# Tuning a helical minibinder against a DUF4325 protein

The target is a DUF4325 domain-containing protein from Nitrosocosmicus, and the sequence used here may be just one domain of it.

Target sequence: MIGMSVVYVEYMKDVFSSTLTMGPDTREELDKTLINVPYTEIILDFSGIKSMSFEFAKEYCSIKNKSNKTVNEVNLPLELMPIMDKASECNSL

Its site spans several strands (Val9, Tyr11, Glu41, Ile43, Asp45, Asn72 and Val74), a loop (Asn75 and Leu76) and a helical stretch (Leu78 to Met81). The binder is a 68-residue, three-helix design.

Starting binder: SRDQLAFMLNTRNFALETLRGVAAHVEMKLADNERRRGRMSAADYAEERRLLEFQLRYLRMLIAEKEQ

This is the structural model for those sequences.
């Protein structure tokens, strides 16, 4: 078997929607995406994301910190970067 | 452009293996853009292709730097 360093790439818009907010299944979907995939490295493509609530960003960062996988974001819109940065700071415990 | 800047800020500090994965992803998006060419406006095709070509060029530059 060829051992592959294939990075798992997933579109946030496909997992959720163009508007990232907390809903009843959000934690489960984040667990599936960030923890329960058979890869050590994950790239999340934020193409098509129009908005992100601070509550979503906090939960995302919390689950990302819980995961032992390397998670990287691409195409995160500039206007969402401060929200992500602030959420990351709140979860740095 | 803002989209180009966002991409550079997101990726500039990625590890080499991650950059290679993103580059493969962008190459797949370029192939898809070409497959959809006849089903999209010329302006939409060109705009998407321009961004994707920038992304791939930038990633290849970063990869080359890390391989030195």
């Amino acid at each position: 078997m060829i051992g592959m360093s294939v990075v798992y790439v997933e579109y946030m818009k496909d997992v959720f929607s163009s508007t990232l907010t907390m809903g009843p299944d959000t934690r489960e979907e984040l667990d599936k995406t960030l923890i329960n995939v058979p890869y050590t490295e994950i790239i999340l493509d934020f193409s098509g994301i129009k908005s992100m609530s601070f509550e979503f960003a906090k939960e995302y960062c919390s689950i990302k910190n819980k995961s032992n996988k390397t998670v990287n974001e691409v195409n995160l819109p500039l206007e969402l970067m401060p929200i992500m940065d602030k959420a990351s700071e709140c979860n740095s415990l | 452009s803002r989209d180009q800047l966002a991409f550079m800020l997101n990726t500039r500090n990625f590890a080499l293996e991650t950059l290679r994965g993103v580059a493969a992803h962008v190459e797949m998006k370029l192939a898809d853009n070409e497959r959809r060419r006849g089903r999209m406006s010329a302006a939409d095709y060109a705009e998407e292709r321009r961004l994707l070509e920038f992304q791939l060029r930038y990633l290849r530059m970063l990869i080359a730097e890390k391989e030195q």

All structures and outcomes here are model predictions, plausible but untested by experiment. Each round makes one binder mutation in the running best and compares the two.

## Round 1: p.Arg2Tyr

Predicted binding after p.Arg2Tyr is much weaker. Arg2, at the start of the binder's first helix, lies against target Leu78 and forms a salt bridge with target Glu79. With tyrosine, the model cannot place the binder reliably, so there are no new contacts to inspect. A rigid aromatic ring may fit poorly beside Leu78. Arg2 stays.

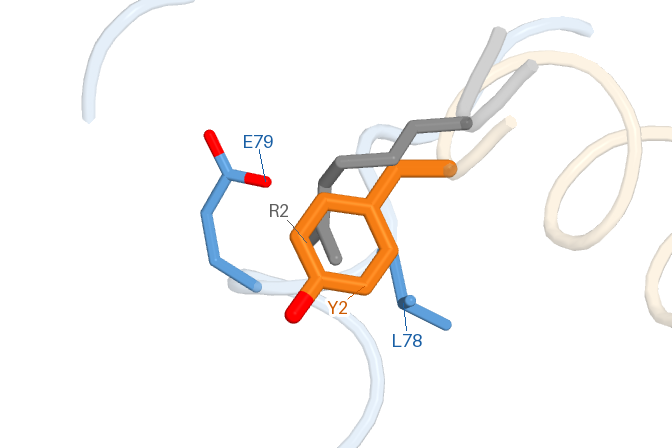
The p.Arg2Tyr mutation beside target Leu78 and Glu79, with the old side chain in gray, the new one in orange and target residues in blue. In every panel, a dashed line is a polar contact in that particular model; the text counts only contacts that most of the models share.

## Round 2: p.Asn10Gln

Against the target, the p.Asn10Gln variant is predicted to perform better than the running best. Asn10, in the first helix, hydrogen-bonds to the backbone of target Asn75 and Leu76 and touches Val74. Glutamine keeps both backbone partners but rests on Leu76 instead, while binder Lys29 gains contact with target Tyr11. The extra methylene probably lets the amide reach the loop more comfortably. Gln10 is carried forward.

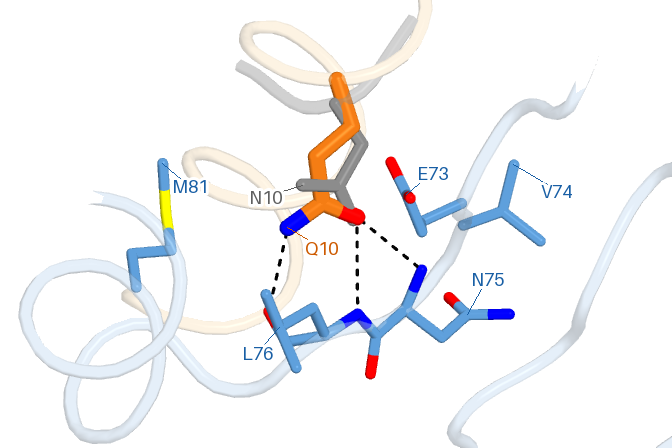
The p.Asn10Gln mutation with target Glu73 through Leu76 and Met81.

## Round 3: p.Arg2Asp

Next comes p.Arg2Asp, and this binder is expected to bind more strongly than the running best. Aspartate still touches target Leu78 but gives up the Glu79 salt bridge, and binder Lys29 loses its contact with target Tyr11. Those losses don't explain a gain. One possibility is that aspartate stabilizes the binder's helix, since negative charge suits a helix's N-terminal end. It also suggests that tyrosine's trouble was more than a missing salt bridge. Asp2 is kept.

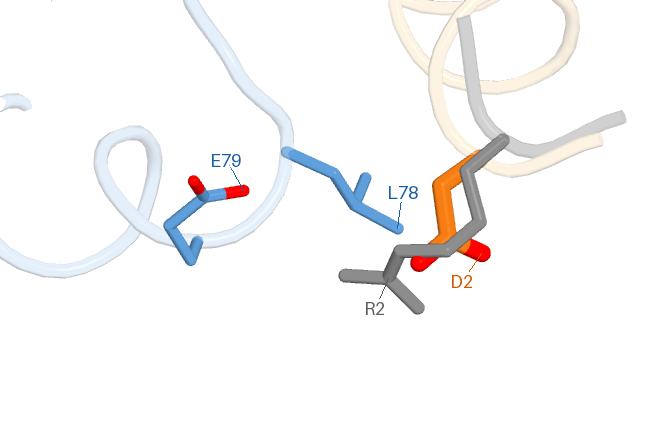
The p.Arg2Asp mutation next to target Leu78 and Glu79.

## Round 4: p.Met61Glu

Putting p.Met61Glu in the binder gives a design that is likely, by the model, on par with the running best. Position 61 is in the third helix, and neither methionine nor glutamate makes lasting contact with the target. That is probably why even a hydrophobic-to-charged swap matters so little. Met61 stays.

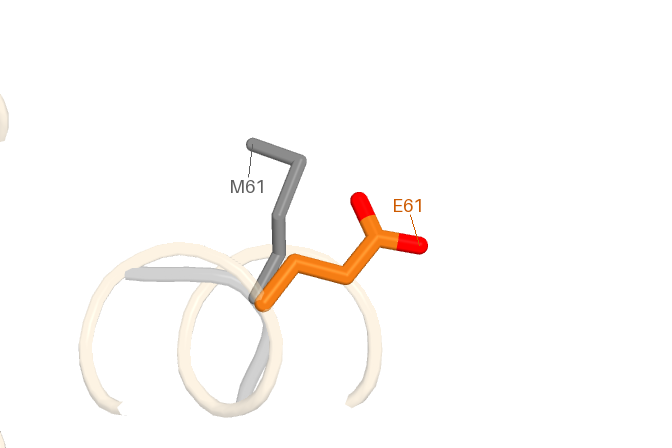
The p.Met61Glu mutation, with no target residue close enough to draw.

## Round 5: p.Gln10Lys

With p.Gln10Lys in place, predicted binding falls sharply. In the running best, Gln10 hydrogen-bonds to the backbone of target Asn75 and Leu76 and sits against Leu76 and Met81. The lysine variant yields no trustworthy complex. An amide can both donate and accept hydrogen bonds, whereas lysine only donates and would bring a charge into fairly nonpolar surroundings. Either could be the problem, and Gln10 remains.

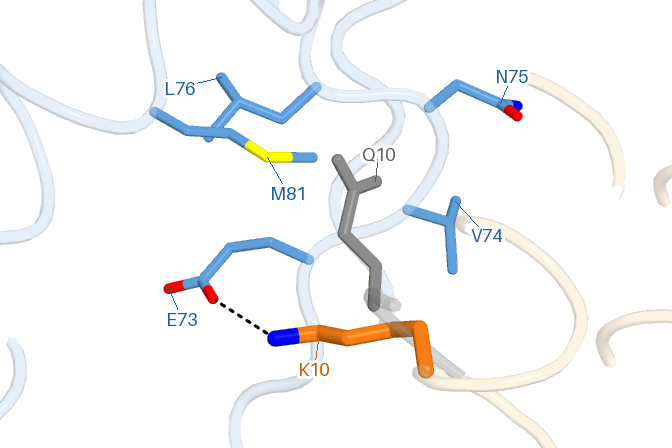
The p.Gln10Lys mutation with target Glu73 through Leu76 and Met81.

## Round 6: p.Gln55His

Computed binding after p.Gln55His is far weaker. Gln55 supplies the third helix's link to the target, a hydrogen bond with Asn75. With histidine, the binder's position becomes uncertain. Histidine can hydrogen-bond too, but its shorter, stiffer side chain may not deliver a polar atom to the same spot. Gln55 is retained.

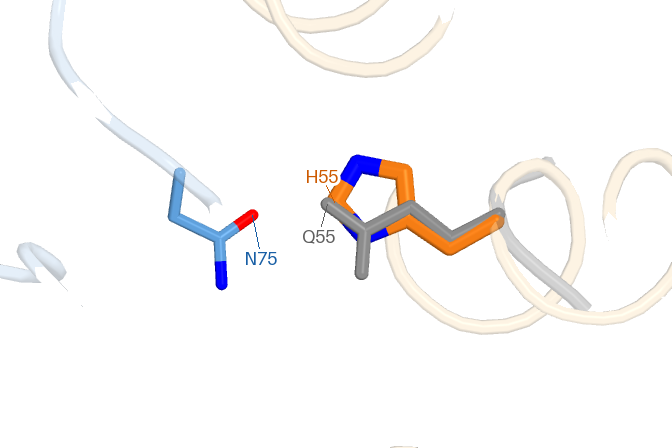
The p.Gln55His mutation beside target Asn75.

## Round 7: p.His25Gln

Against the target, the p.His25Gln variant performs far worse than the running best in the prediction. His25, in the second helix, does two jobs: it lies against target Val9 and Tyr11, and it hydrogen-bonds to Asp45. The glutamine variant has no dependable docked arrangement. Glutamine could in principle supply the hydrogen bond, so the flat ring may be what it cannot replace. His25 stays.

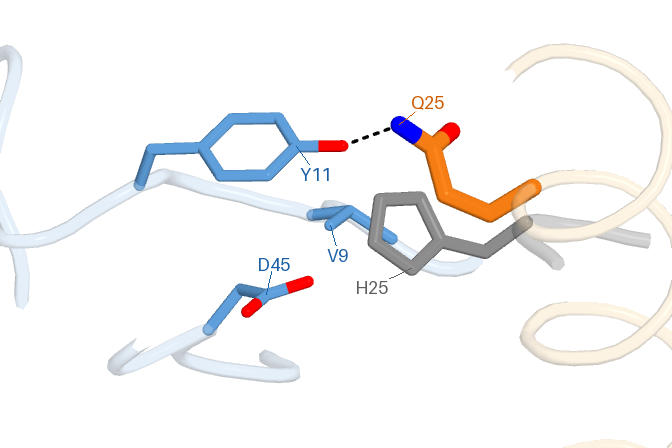
The p.His25Gln mutation among target Val9, Tyr11 and Asp45.

## Round 8: p.Ala6Val

Testing p.Ala6Val gives a binder predicted to bind much more weakly than the running best. Ala6, in the first helix, puts its methyl group against target Leu78. With valine, the model doesn't settle on a convincing complex. A small residue lets a helix approach closely, and valine's added bulk may prevent that. Ala6 is kept.

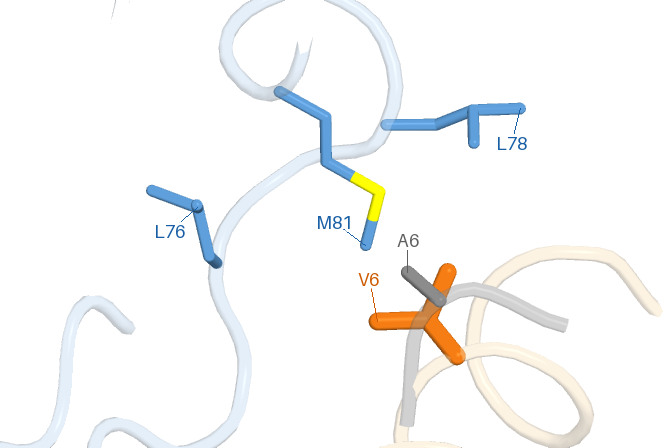
The p.Ala6Val mutation facing target Leu76, Leu78 and Met81.

## Round 9: p.Gly21Ala

With p.Gly21Ala, the model suggests a likely better binder than the running best. Gly21, in the second helix, only grazes target Ile43, whereas alanine's methyl group reaches target Val7. That adds a hydrophobic contact with very little bulk. Alanine also favors a helix much more than glycine does, so both effects may contribute. Ala21 joins Asp2 and Gln10 in the running best.

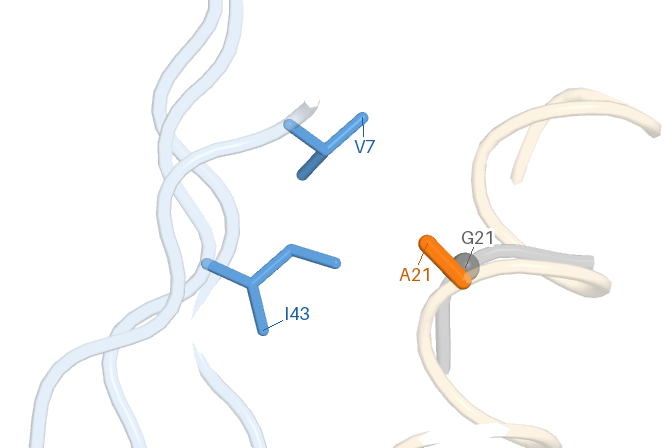
The p.Gly21Ala mutation near target Val7 and Ile43.

## Round 10: p.Ala6Val

With p.Ala6Val in place, now alongside Ala21, predicted binding falls steeply. This time there is a complex to examine. Valine keeps alanine's contact with target Leu78 and adds Met81, but other binder residues pay for it. Leu9 loses target Met81, Val22 loses target Val74, and Gln10 shifts from target Leu76 to Val74. The larger side chain seems to nudge the binder out of its seat. Ala6 stays.

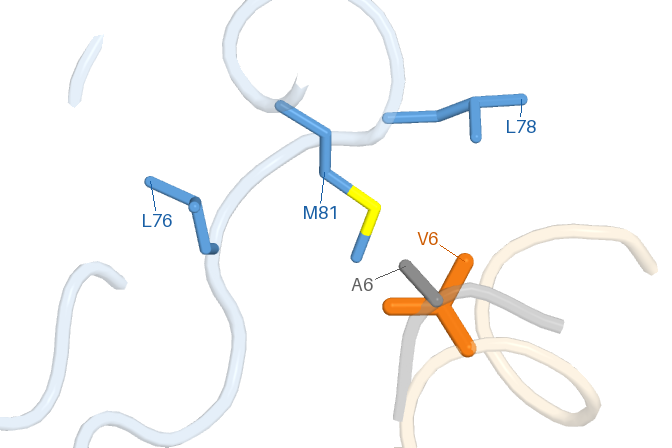
The p.Ala6Val mutation with target Leu76, Leu78 and Met81.

## Round 11: p.Phe14Asp

Modelled binding after p.Phe14Asp is much weaker. Phe14 sits in the loop between the binder's first two helices and covers target Asn72 and Val74. The aspartate variant cannot be positioned with any certainty. It replaces a broad nonpolar ring with a small charged group, presumably a poor partner for Val74. Phe14 is retained.

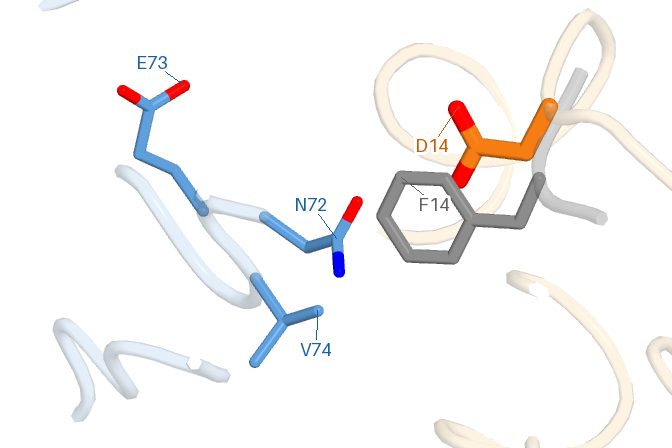
The p.Phe14Asp mutation beside target Asn72, Glu73 and Val74.

## Round 12: p.Gln10Asn

Against the target, the p.Gln10Asn variant is predicted to perform far worse than the running best. Restoring the original asparagine preserves the hydrogen bonds to the backbone of target Asn75 and Leu76, but trades side-chain contact with Leu76 for Glu73 and Val74. The direction agrees with round 2. Since both amides have the same hydrogen-bond partners, glutamine's advantage probably lies in its reach and its fit against Leu76. Gln10 stays.

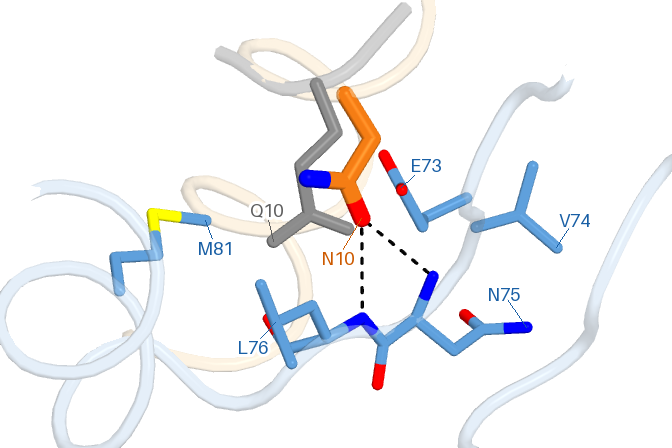
The p.Gln10Asn mutation with target Glu73 through Leu76 and Met81.

## Round 13: p.Phe14Tyr

Evaluating p.Phe14Tyr gives a binder expected to bind far more weakly than the running best. Phenylalanine rests on target Asn72 and Val74, while tyrosine, just one hydroxyl larger, leaves the model without a reliable complex. Taken with aspartate, this suggests the spot has little tolerance for a polar group, and it may also lack room for a longer side chain. Phe14 remains.

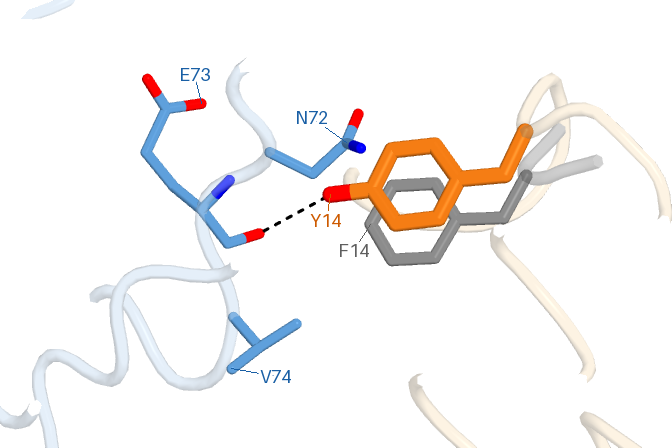
The p.Phe14Tyr mutation beside target Asn72, Glu73 and Val74.

## Round 14: p.Ala21Lys

Introducing p.Ala21Lys gives what is likely a much poorer binder than the running best, according to the model. Lysine keeps alanine's contact with target Val7 and adds a salt bridge to Glu41. Binder Gln10 also picks up target Val74 and Asn75, and binder Thr18 picks up Asn72. These gains don't account for the result. Perhaps a long, charged side chain is costly to confine where a methyl group fits well. Ala21 is kept.

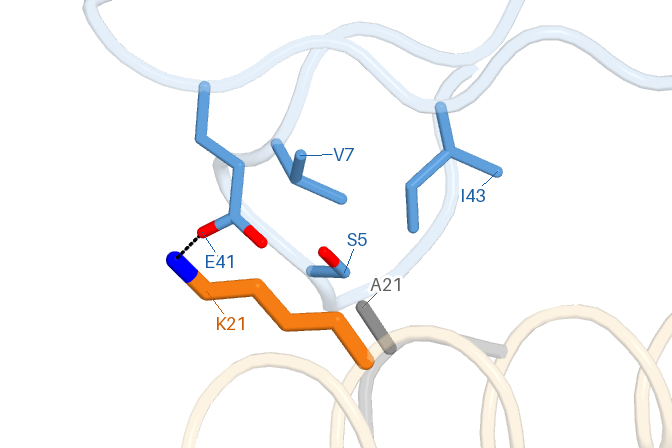
The p.Ala21Lys mutation with target Ser5, Val7, Glu41 and Ile43.

## Round 15: p.Ala6Met

With p.Ala6Met in place, computed binding falls a long way. Alanine sits against target Leu78, but the methionine variant has no well-defined placement. Methionine is flexible, unbranched and comfortable in helices, so its sharing valine's fate points to size as the likely issue. Ala6 stays.

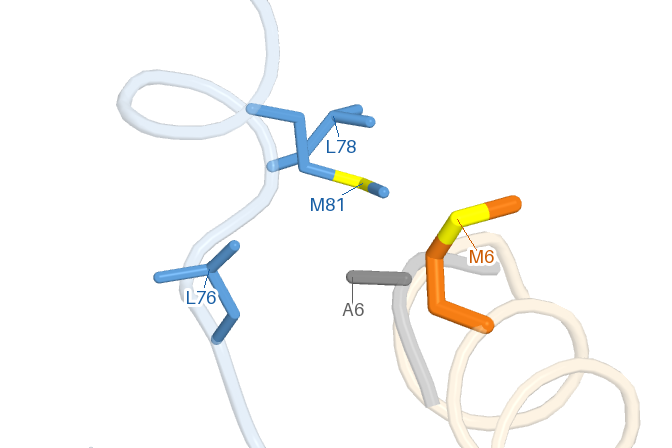
The p.Ala6Met mutation facing target Leu76, Leu78 and Met81.

## Round 16: p.Lys29Glu

Predicted binding after p.Lys29Glu is far weaker. In the running best, Lys29 of the second helix forms a salt bridge with target Asp45 and a hydrogen bond with Ser47. Glutamate loses both and hydrogen-bonds to target Tyr11 instead, while binder Gln10 gains contact with target Val74 and Asn75. Replacing an attraction to Asp45 with a like charge probably outweighs those additions. Lys29 is retained.

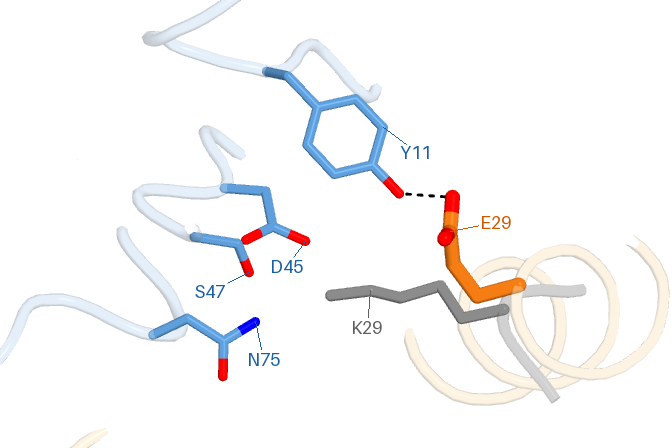
The p.Lys29Glu mutation with target Tyr11, Asp45, Ser47 and Asn75.

## What this target wants from a binder

The best design overall is the one from round 9, carrying p.Arg2Asp, p.Asn10Gln and p.Gly21Ala. It is predicted to bind far better than the starting design, and the model is confident of its interface.

Final binder: SDDQLAFMLQTRNFALETLRAVAAHVEMKLADNERRRGRMSAADYAEERRLLEFQLRYLRMLIAEKEQ

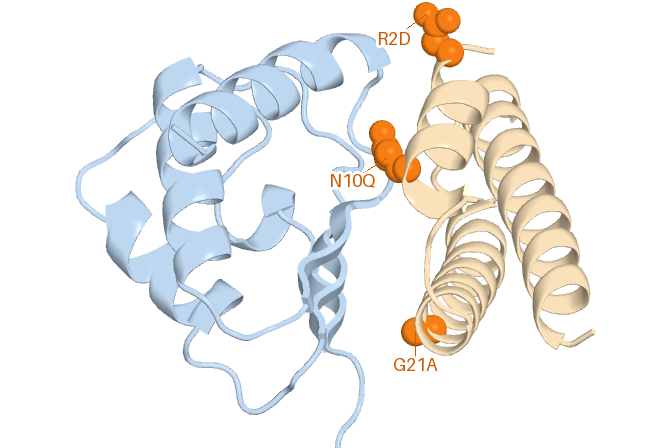
The final complex, with the target in pale blue, the binder in pale orange and the side chains that differ from the start as orange spheres.

On the binder's first helix, the predictions favor short side chains facing target Leu78: aspartate at position 2 and alanine at 6. At 10 they favor glutamine, whose amide reaches the backbone of target Asn75 and Leu76. In the following loop, they prefer phenylalanine at 14 over target Asn72 and Val74.

On the second helix, they favor alanine at 21 against target Val7, histidine at 25 against Val9, Tyr11 and Asp45, and a positive lysine at 29 for Asp45 and Ser47. On the third, they prefer glutamine at 55 for target Asn75, while position 61 appears tolerant.

Binder Leu9 (on target Met81), Thr18 (on Glu41 and Ile43) and Val22 (on Ile43 and Val74) also carry the interface, though no round varies them. Binder Glu17, also untested, sits near the like-charged target Glu41.

The predictions argue against tyrosine at 2, extra bulk at 6, lysine at 10 or 21, polar groups at 14 and negative charge at 29. Even swaps that look conservative fare badly at 10, 14, 25 and 55. Overall, the model seems to favor a close fit over added contacts or salt bridges for their own sake.